The chemical problem at this site on the deazaflavin-dependent nitroreductase from Actinomycetota is its mixed character. Nonpolar side chains lie beside charged ones and backbone polar groups, and a binder must cover the greasy surface without leaving polar atoms unpartnered. All structures and binding effects here are computed estimates, presumably reasonable but never measured.

Target sequence: MPSDRALKLQNTVHRGLLAISGGRIGRSMAGMPTLELTTIGRKTGRKHSVLLTAPIVDGDTLVVVASRGGDPTHPAWFLNLRDNPSVEVSVQQGPTKKMTAHIATPAERAELWPRVVAAAKFYEGYQRKTTREIPLVLLKPDTTTQ

Starting 88-residue minibinder: EKLEEVRRILARDPKKPPDPEEIARIIASASPSEYRQIILYLVQNGLGRDQPPLPGYAQRLARALRKRPFPKDSGISKEDAIESILSF

In silico complex, binder last:
């Protein structure tokens, strides 16, 4: 049984809260949880932690965007996880979990990008600002964890 | 409390993001324990609550933060705070 009903219910509740609050609570509750992503520095070998939002949550999979505000170079955290996909993630200050980063393939990106823009239209503006195709990264839980 | 000061500035004009220098000055005056909390709050609120960031806004805020010292015991390094701001 896929978790599509749970995801649809979460979206319905979120939209109802947005309508009630007139948008103020909705921006912080627009279905984009904040997470702390910890990667291994490709040059330093040390852990580096950044705070990101995830415009897409599919079950236990989180999708993050390597937009860097439309800058022409990739963010350091993307380059780190490209070299070492073993990462740690804490969602909304929750417990730290080990996850594996997967850089979206062209087919995956084509499917996900419209959903990213639907969640937060400013990502579309960032993509127009640069010739770099802004990568999407799927953060997936390790399959052997409890 | 400097986190509340940031909240007030973000609420002042919902159609305009606040001046990045103003935010950076508040962060620089905060206790070290508040640095990470303020960065998290900014990320949660899209750097400028009810509007999409203006082109280059994240870069201007990053530049304003780079000009200022960061205490070592703040729970977030300066480089990581900058990268978090630039995630937008």
């Amino acid at each position: 049984m896929p978790s599509d009903r749970a995801l649809k219910l979460q979206n319905t509740v979120h939209r109802g809260l947005l309508a009630i609050s007139g948008g103020r609570i909705g921006r912080s509750m627009a279905g984009m949880p904040t997470l702390e992503l910890t990667t291994i520095g490709r040059k330093t070998g040390r852990k580096h932690s950044v705070l990101l939002t995830a415009p897409i949550v599919d079950g236990d999979t989180l999708v993050v965007v390597a937009s860097r505000g439309g800058d022409p170079t990739h963010p350091a955290w993307f380059l780190n996880l490209r070299d070492n996909p073993s990462v740690e993630v804490s969602v909304q200050q929750g417990p730290t979990k080990k996850m594996t980063a997967h850089i979206a393939t062209p087919a995956e990106r084509a499917e996900l990008w419209p959903r990213v823009v639907a969640a937060a239209k400013f990502y579309e503006g960032y993509q127009r600002k640069t010739t770099r195709e802004i990568p999407l990264v799927l953060l997936k839980p390790d399959t052997t964890t409890q | 409390e400097k986190l509340e000061e940031v909240r007030r500035i973000l609420a002042r004009d919902p159609k305009k993001p606040p001046d990045p220098e103003e935010i950076a000055r508040i962060i620089a005056s905060a206790s070290p324990s508040e640095y990470r909390q303020i960065i998290l709050y900014l990320v949660q609120n899209g750097l400028g609550r009810d509007q999409p960031p203006l082109p280059g806004y994240a870069q201007r805020l990053a530049r304003a933060l780079r000009k200022r010292p960061f205490p070592k015991d703040s729970g977030i390094s300066k480089e990581d705070a900058i990268e978090s701001i630039l995630s937008f």

Each design is built on and compared with the best so far, called the reference. Swaps always refer to binder positions.

The first design combines E83F and S84E. E83 forms a salt bridge with target R68 and hydrogen-bonds to the target A76 backbone, while S84 rests against target L51 and hydrogen-bonds to its backbone. The computed verdict is strongly detrimental. No reliable complex emerges, possibly because polar anchors are removed from adjacent positions in helix 5.

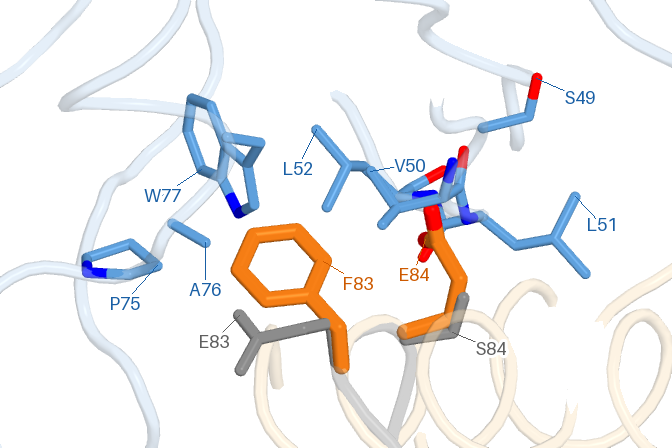
E83F and S84E overlaid on the reference pose near target V50, L51 and A76, with old side chains gray, new ones orange and target residues blue. Each close-up shows one of several predicted models, with close polar atoms joined by dashes; the text goes by what most predictions agree on, which may be fewer bonds.

V43A and S84A shorten the valine that meets target L51 and L52 and remove the serine hydroxyl. The bottom line is much poorer predicted binding. The binder finds no well-defined placement, perhaps because both swaps loosen its hold around target L51.

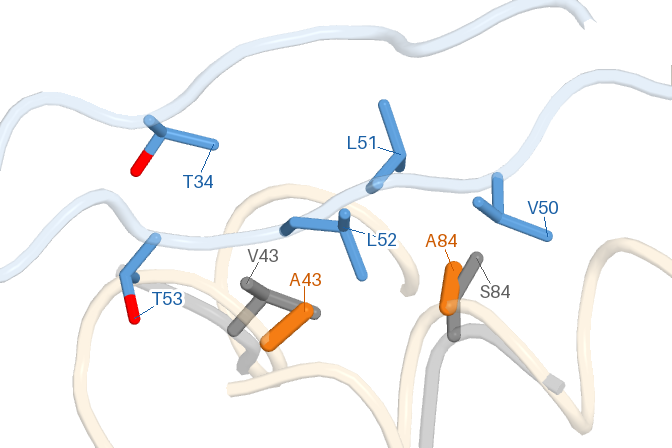
V43A and S84A overlaid on the reference pose near target T34, L51 and L52.

L40N and S84W replace a leucine touching target T34, L51 and Q93, along with the same serine. For modeled binding, the pair is highly detrimental. The arrangement of the complex becomes uncertain; tryptophan may be too large to sit so near the target backbone, though L40N could contribute.

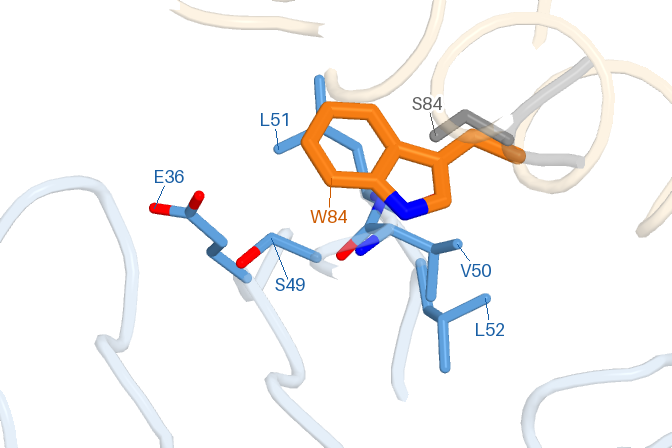
S84W overlaid on the reference pose near target S49, V50 and L51.

I39L and S84T are conservative swaps of residues that both contact target L51. Predicted affinity goes down. T84 preserves the serine's interactions, but L39 only grazes target L51, and the binder moves, losing contacts with target S67, G69 and F122. The altered branching at 39 is a plausible cause, although it is not isolated.

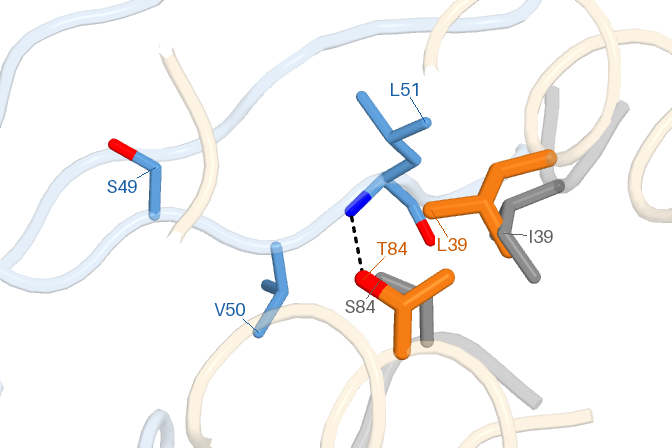
S84T and I39L beside target S49, V50 and L51.

L40N returns with D50P, which replaces a loop aspartate in marginal contact with target R24. In short, the prediction is for worse binding. N40 keeps only a faint contact with target L51, P50 makes no lasting contact, and the binder repositions. An amide probably covers this patch less well than leucine. The milder loss here suggests that S84W does additional harm in the earlier pairing.

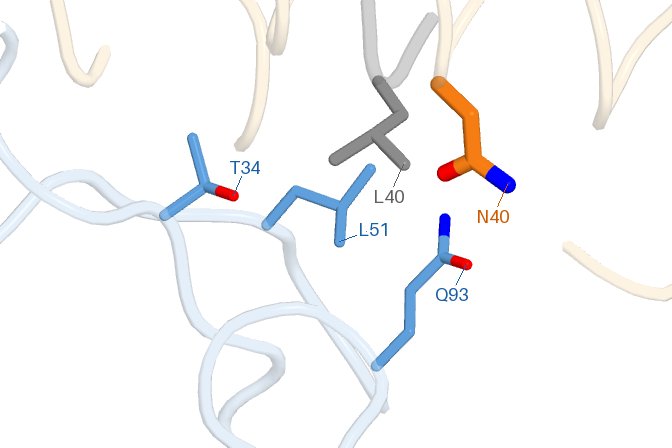
L40N near target T34, L51 and Q93.

The next design carries D80S and S87F. D80 lies against target H48 and S49 and hydrogen-bonds to the S49 backbone; the backbone of S87 bonds to target S67. As modeled, the pair severely impairs binding. S80 retains the hydrogen bond without the surrounding contact. F87 reaches target M29, T53, F122 and Y123, but binder P53 loses target F122 and binder F88 loses its bond to target G69. The new ring may gain its contacts at the expense of existing ones.

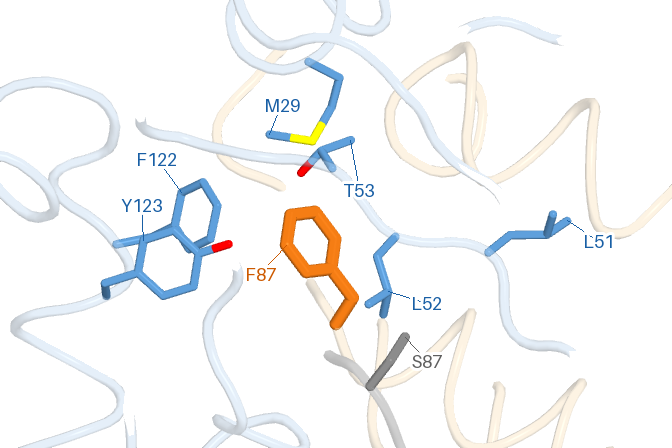
S87F among target M29, T53, F122 and Y123.

V43F and S84I enlarge the valine beside target L51 and L52 and make the hydrogen-bonding serine nonpolar. The variant is computed to be strongly detrimental. No dependable docking results. Isoleucine cannot replace the hydroxyl's bond, and a rigid ring at 43 may add crowding.

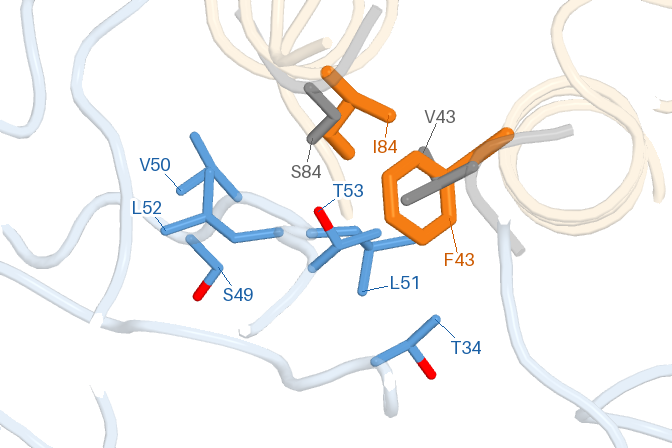
V43F and S84I near target T34, L51, L52 and T53.

R36H and Q51M alter an arginine that forms a salt bridge with target E36 and a loop glutamine with no persistent partner. On balance, predicted binding is essentially unaffected, and the reference stands. H36 hydrogen-bonds to target E36, suggesting that a full positive charge is unnecessary there, while M51 remains unengaged. Binder F88 loses its bond to target G69 but gains contact with target T53.

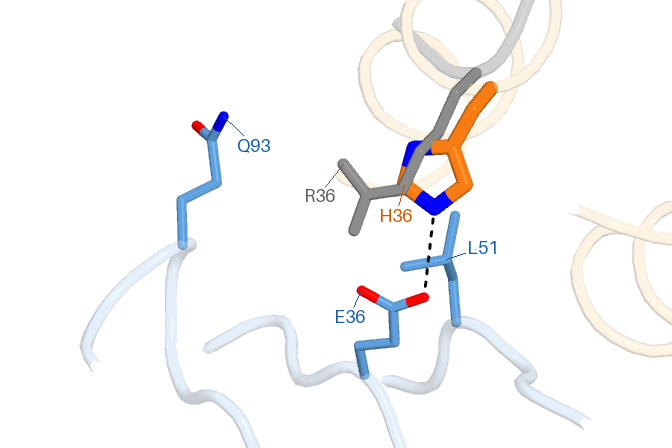
R36H near target E36, L51 and Q93.

E79H and S84P change a glutamate with no stable target contact and the serine bonded to target L51. As far as predicted binding goes, the combination is very harmful. The complex cannot be placed with confidence. Proline is the likelier cause, since it both removes the hydroxyl and tends to disrupt helices.

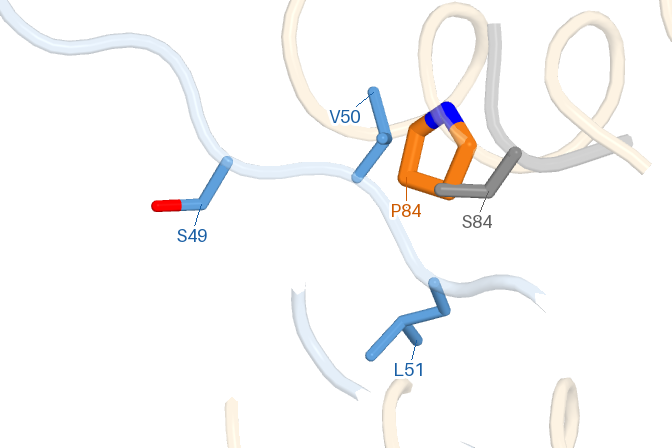
S84P overlaid on the reference pose near target S49, V50 and L51.

N45D and I76F affect residues that just brush target S28 and L51, respectively. Predicted affinity falls. D45 makes no consistent contact, and although F76 settles against target L51, the binder shifts and gives up contacts with target S67, G69 and F122. Added bulk beside target L51 may displace it, but the new charge could also matter.

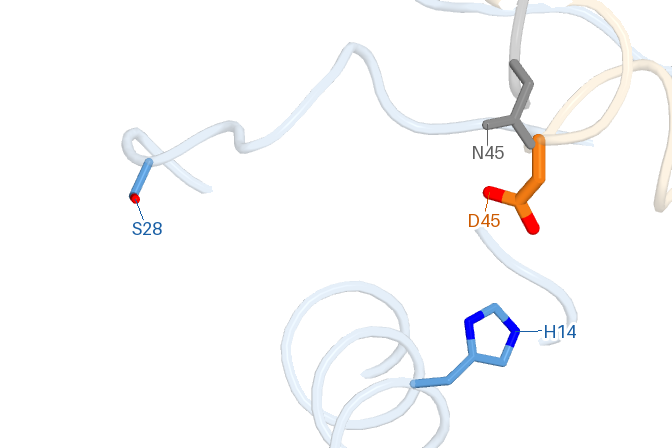
N45D near target H14 and S28.

A11M and I39F replace a helix 1 alanine outside the interface and the isoleucine against target L51. The short version is that modeled binding worsens. M11 stays unengaged and F39 still meets target L51, but binder L40 and V43 lose that contact as the complex rearranges. The ring probably crowds out its neighbors, and new contacts with target F122 and K129 do not compensate.

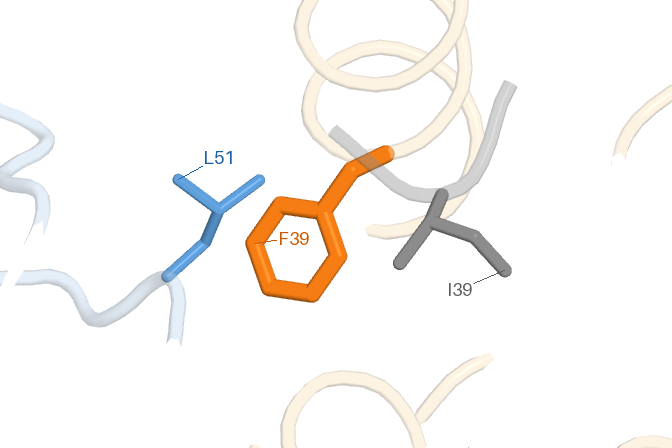
I39F beside target L51.

I76G and L86A trim the isoleucine skimming target L51 and a leucine that lies along target R68 and makes backbone hydrogen bonds with target R68 and G69. In the model, this impairs binding. G76 has no partner, A86 keeps only the G69 bond, and binder L40 and V43 slip off target L51. Lost nonpolar surface and a more flexible loop are both possible causes.

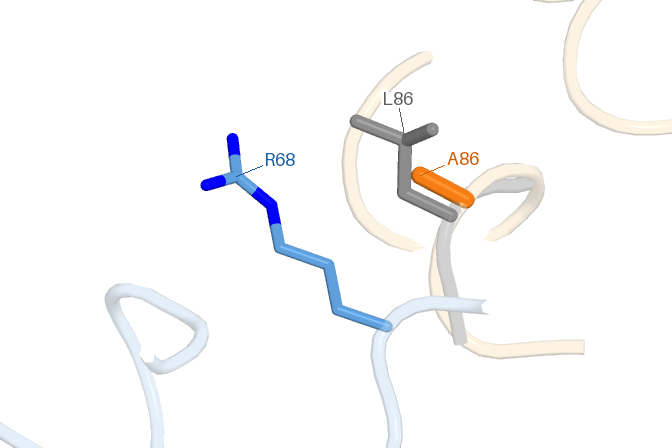
L86A beside target R68.

Q51W and F88V change the unengaged loop glutamine and the terminal phenylalanine, which contacts target F122 and Y126 and bonds to target G69 through its backbone. The computed verdict is detrimental. W51 finds no partner, and V88 makes only a backbone hydrogen bond to target Y126. Valine is presumably too short to cover the aromatic pair.

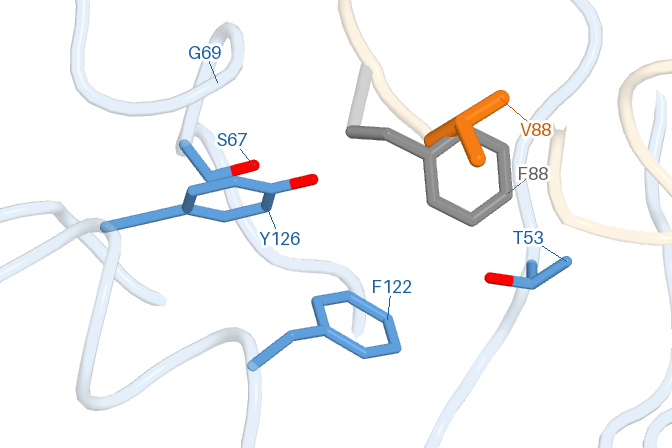
F88V near target G69, F122 and Y126.

D80Q and S84I replace the residues that hydrogen-bond to the target backbone at S49 and L51. The bottom line is far poorer predicted binding. Again no credible complex forms, as in every design so far without a hydroxyl at 84, although each also carries another swap.

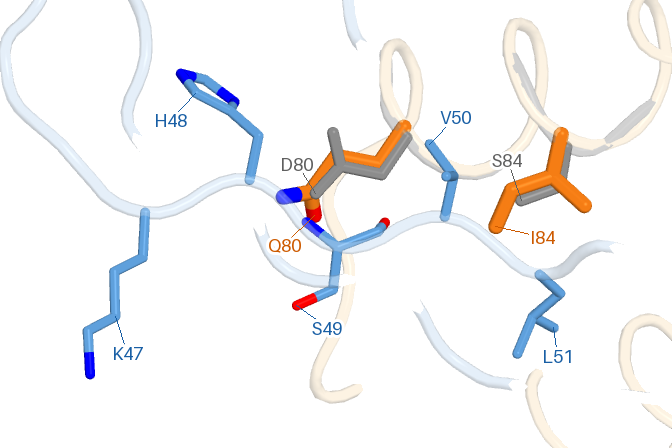
D80Q and S84I overlaid on the reference pose near target H48, S49 and L51.

L40A and S87N alter the leucine spanning target T34, L51 and Q93 and the serine whose backbone bonds to target S67. For predicted binding, they are detrimental. N87 contacts target L52 and W77 and hydrogen-bonds to the latter, but A40 scarcely reaches target L51, and the displaced binder loses contacts with target G69 and F122. As with L40N, reduced nonpolar coverage may be responsible.

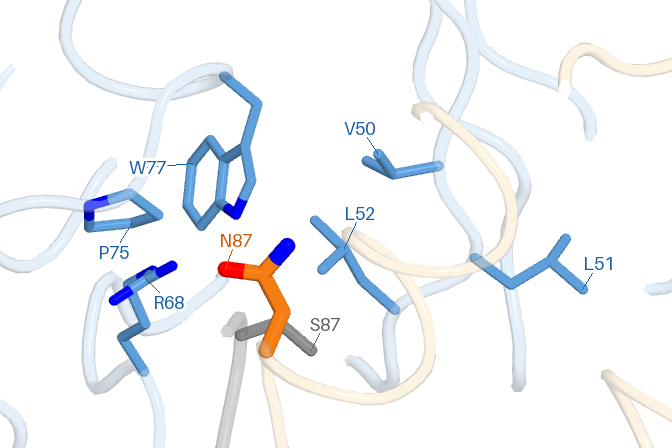
S87N near target L52, R68 and W77.

R36Y and R49F replace the arginine paired with target E36 and a loop arginine with no regular contact. Predicted affinity goes up, and this design becomes the reference. Y36 hydrogen-bonds to target E36 and also leans on target L51, while F49 lightly touches target M29. Tyrosine seems to serve both polar and nonpolar neighbors, where histidine engages only the polar one, but F49 may share the credit.

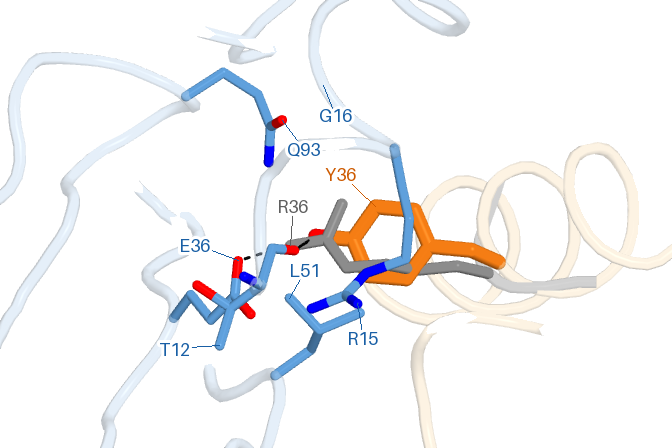
R36Y near target E36, L51 and Q93, with the old binder overlaid on the new pose.

On this background, S77E and L86E change a loop serine with no lasting contact and the leucine against target R68. In brief, the model expects worse binding. E77 gains a salt bridge with target R46, but E86 is left at the fringe of target R68 and G69, and binder E83 loses its salt bridge with target R68 as the binder moves. That arginine may favor a nonpolar neighbor at 86 over another carboxylate.

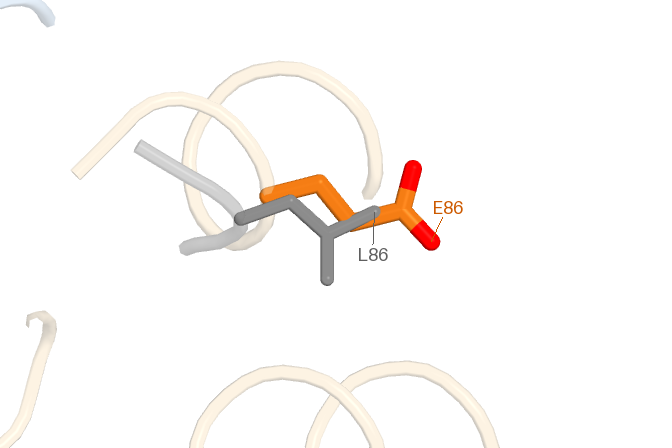
L86E with the old binder overlaid on the new pose and no target residue close enough to be drawn.

V43R and S84T replace the valine touching target L51 and the serine bonded to its backbone. As modeled, the pair enhances binding and is carried forward. T84 keeps the serine's interactions, while R43 lies against target M29 and L51 and adds a hydrogen bond to the L51 backbone. The binder resettles, with F49 meeting target I25 and D50 forming a salt bridge with target K129, though L40 leaves target L51. Arginine plausibly supplies both a nonpolar stem and a polar tip, but its effect is not separated from threonine's.

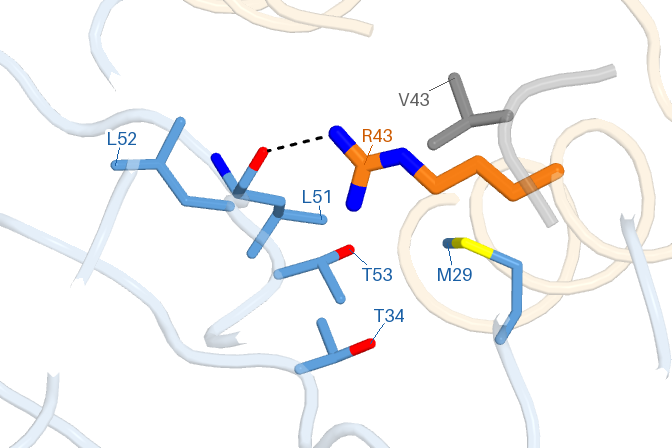
V43R near target M29, L51 and T53.

This last design is the best overall. It carries R36Y, V43R, R49F and S84T, has a confidently modeled interface, and is predicted to bind far better than the starting design.

Final sequence: EKLEEVRRILARDPKKPPDPEEIARIIASASPSEYYQIILYLRQNGLGFDQPPLPGYAQRLARALRKRPFPKDSGISKEDAIETILSF

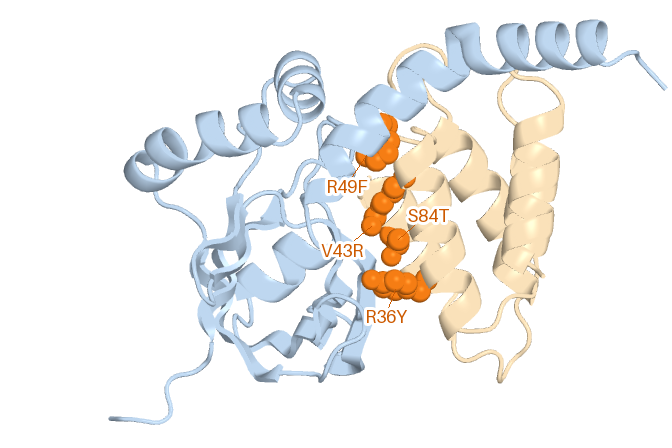
The final complex, with the target pale blue, the binder pale orange and side chains that differ from the start as orange spheres.

The predictions favor a binder that surrounds target L51 and satisfies its backbone. Binder Y35, Y36 and I39 provide nonpolar cover, R43 adds a long hydrogen-bond donor, and position 84 appears to need a small hydroxyl side chain, serine or threonine. Binder F49 supplies a ring that, in the final complex, meets target I25, M29, F122 and Y126. Along helix 5, the favored residues are D80 against target H48 and S49, E83 bonded to the target A76 backbone, L86 along target R68, and a small serine at 87 bonded to target W77.

Because the swaps come in pairs, individual preferences remain inferences. The predictions most consistently disfavor losing the hydroxyl at 84. They also caution against leucine or phenylalanine at 39, alanine or asparagine at 40, alanine or glutamate at 86, larger residues at 87 and valine at 88, and against gaining a local contact by displacing the rest of the interface.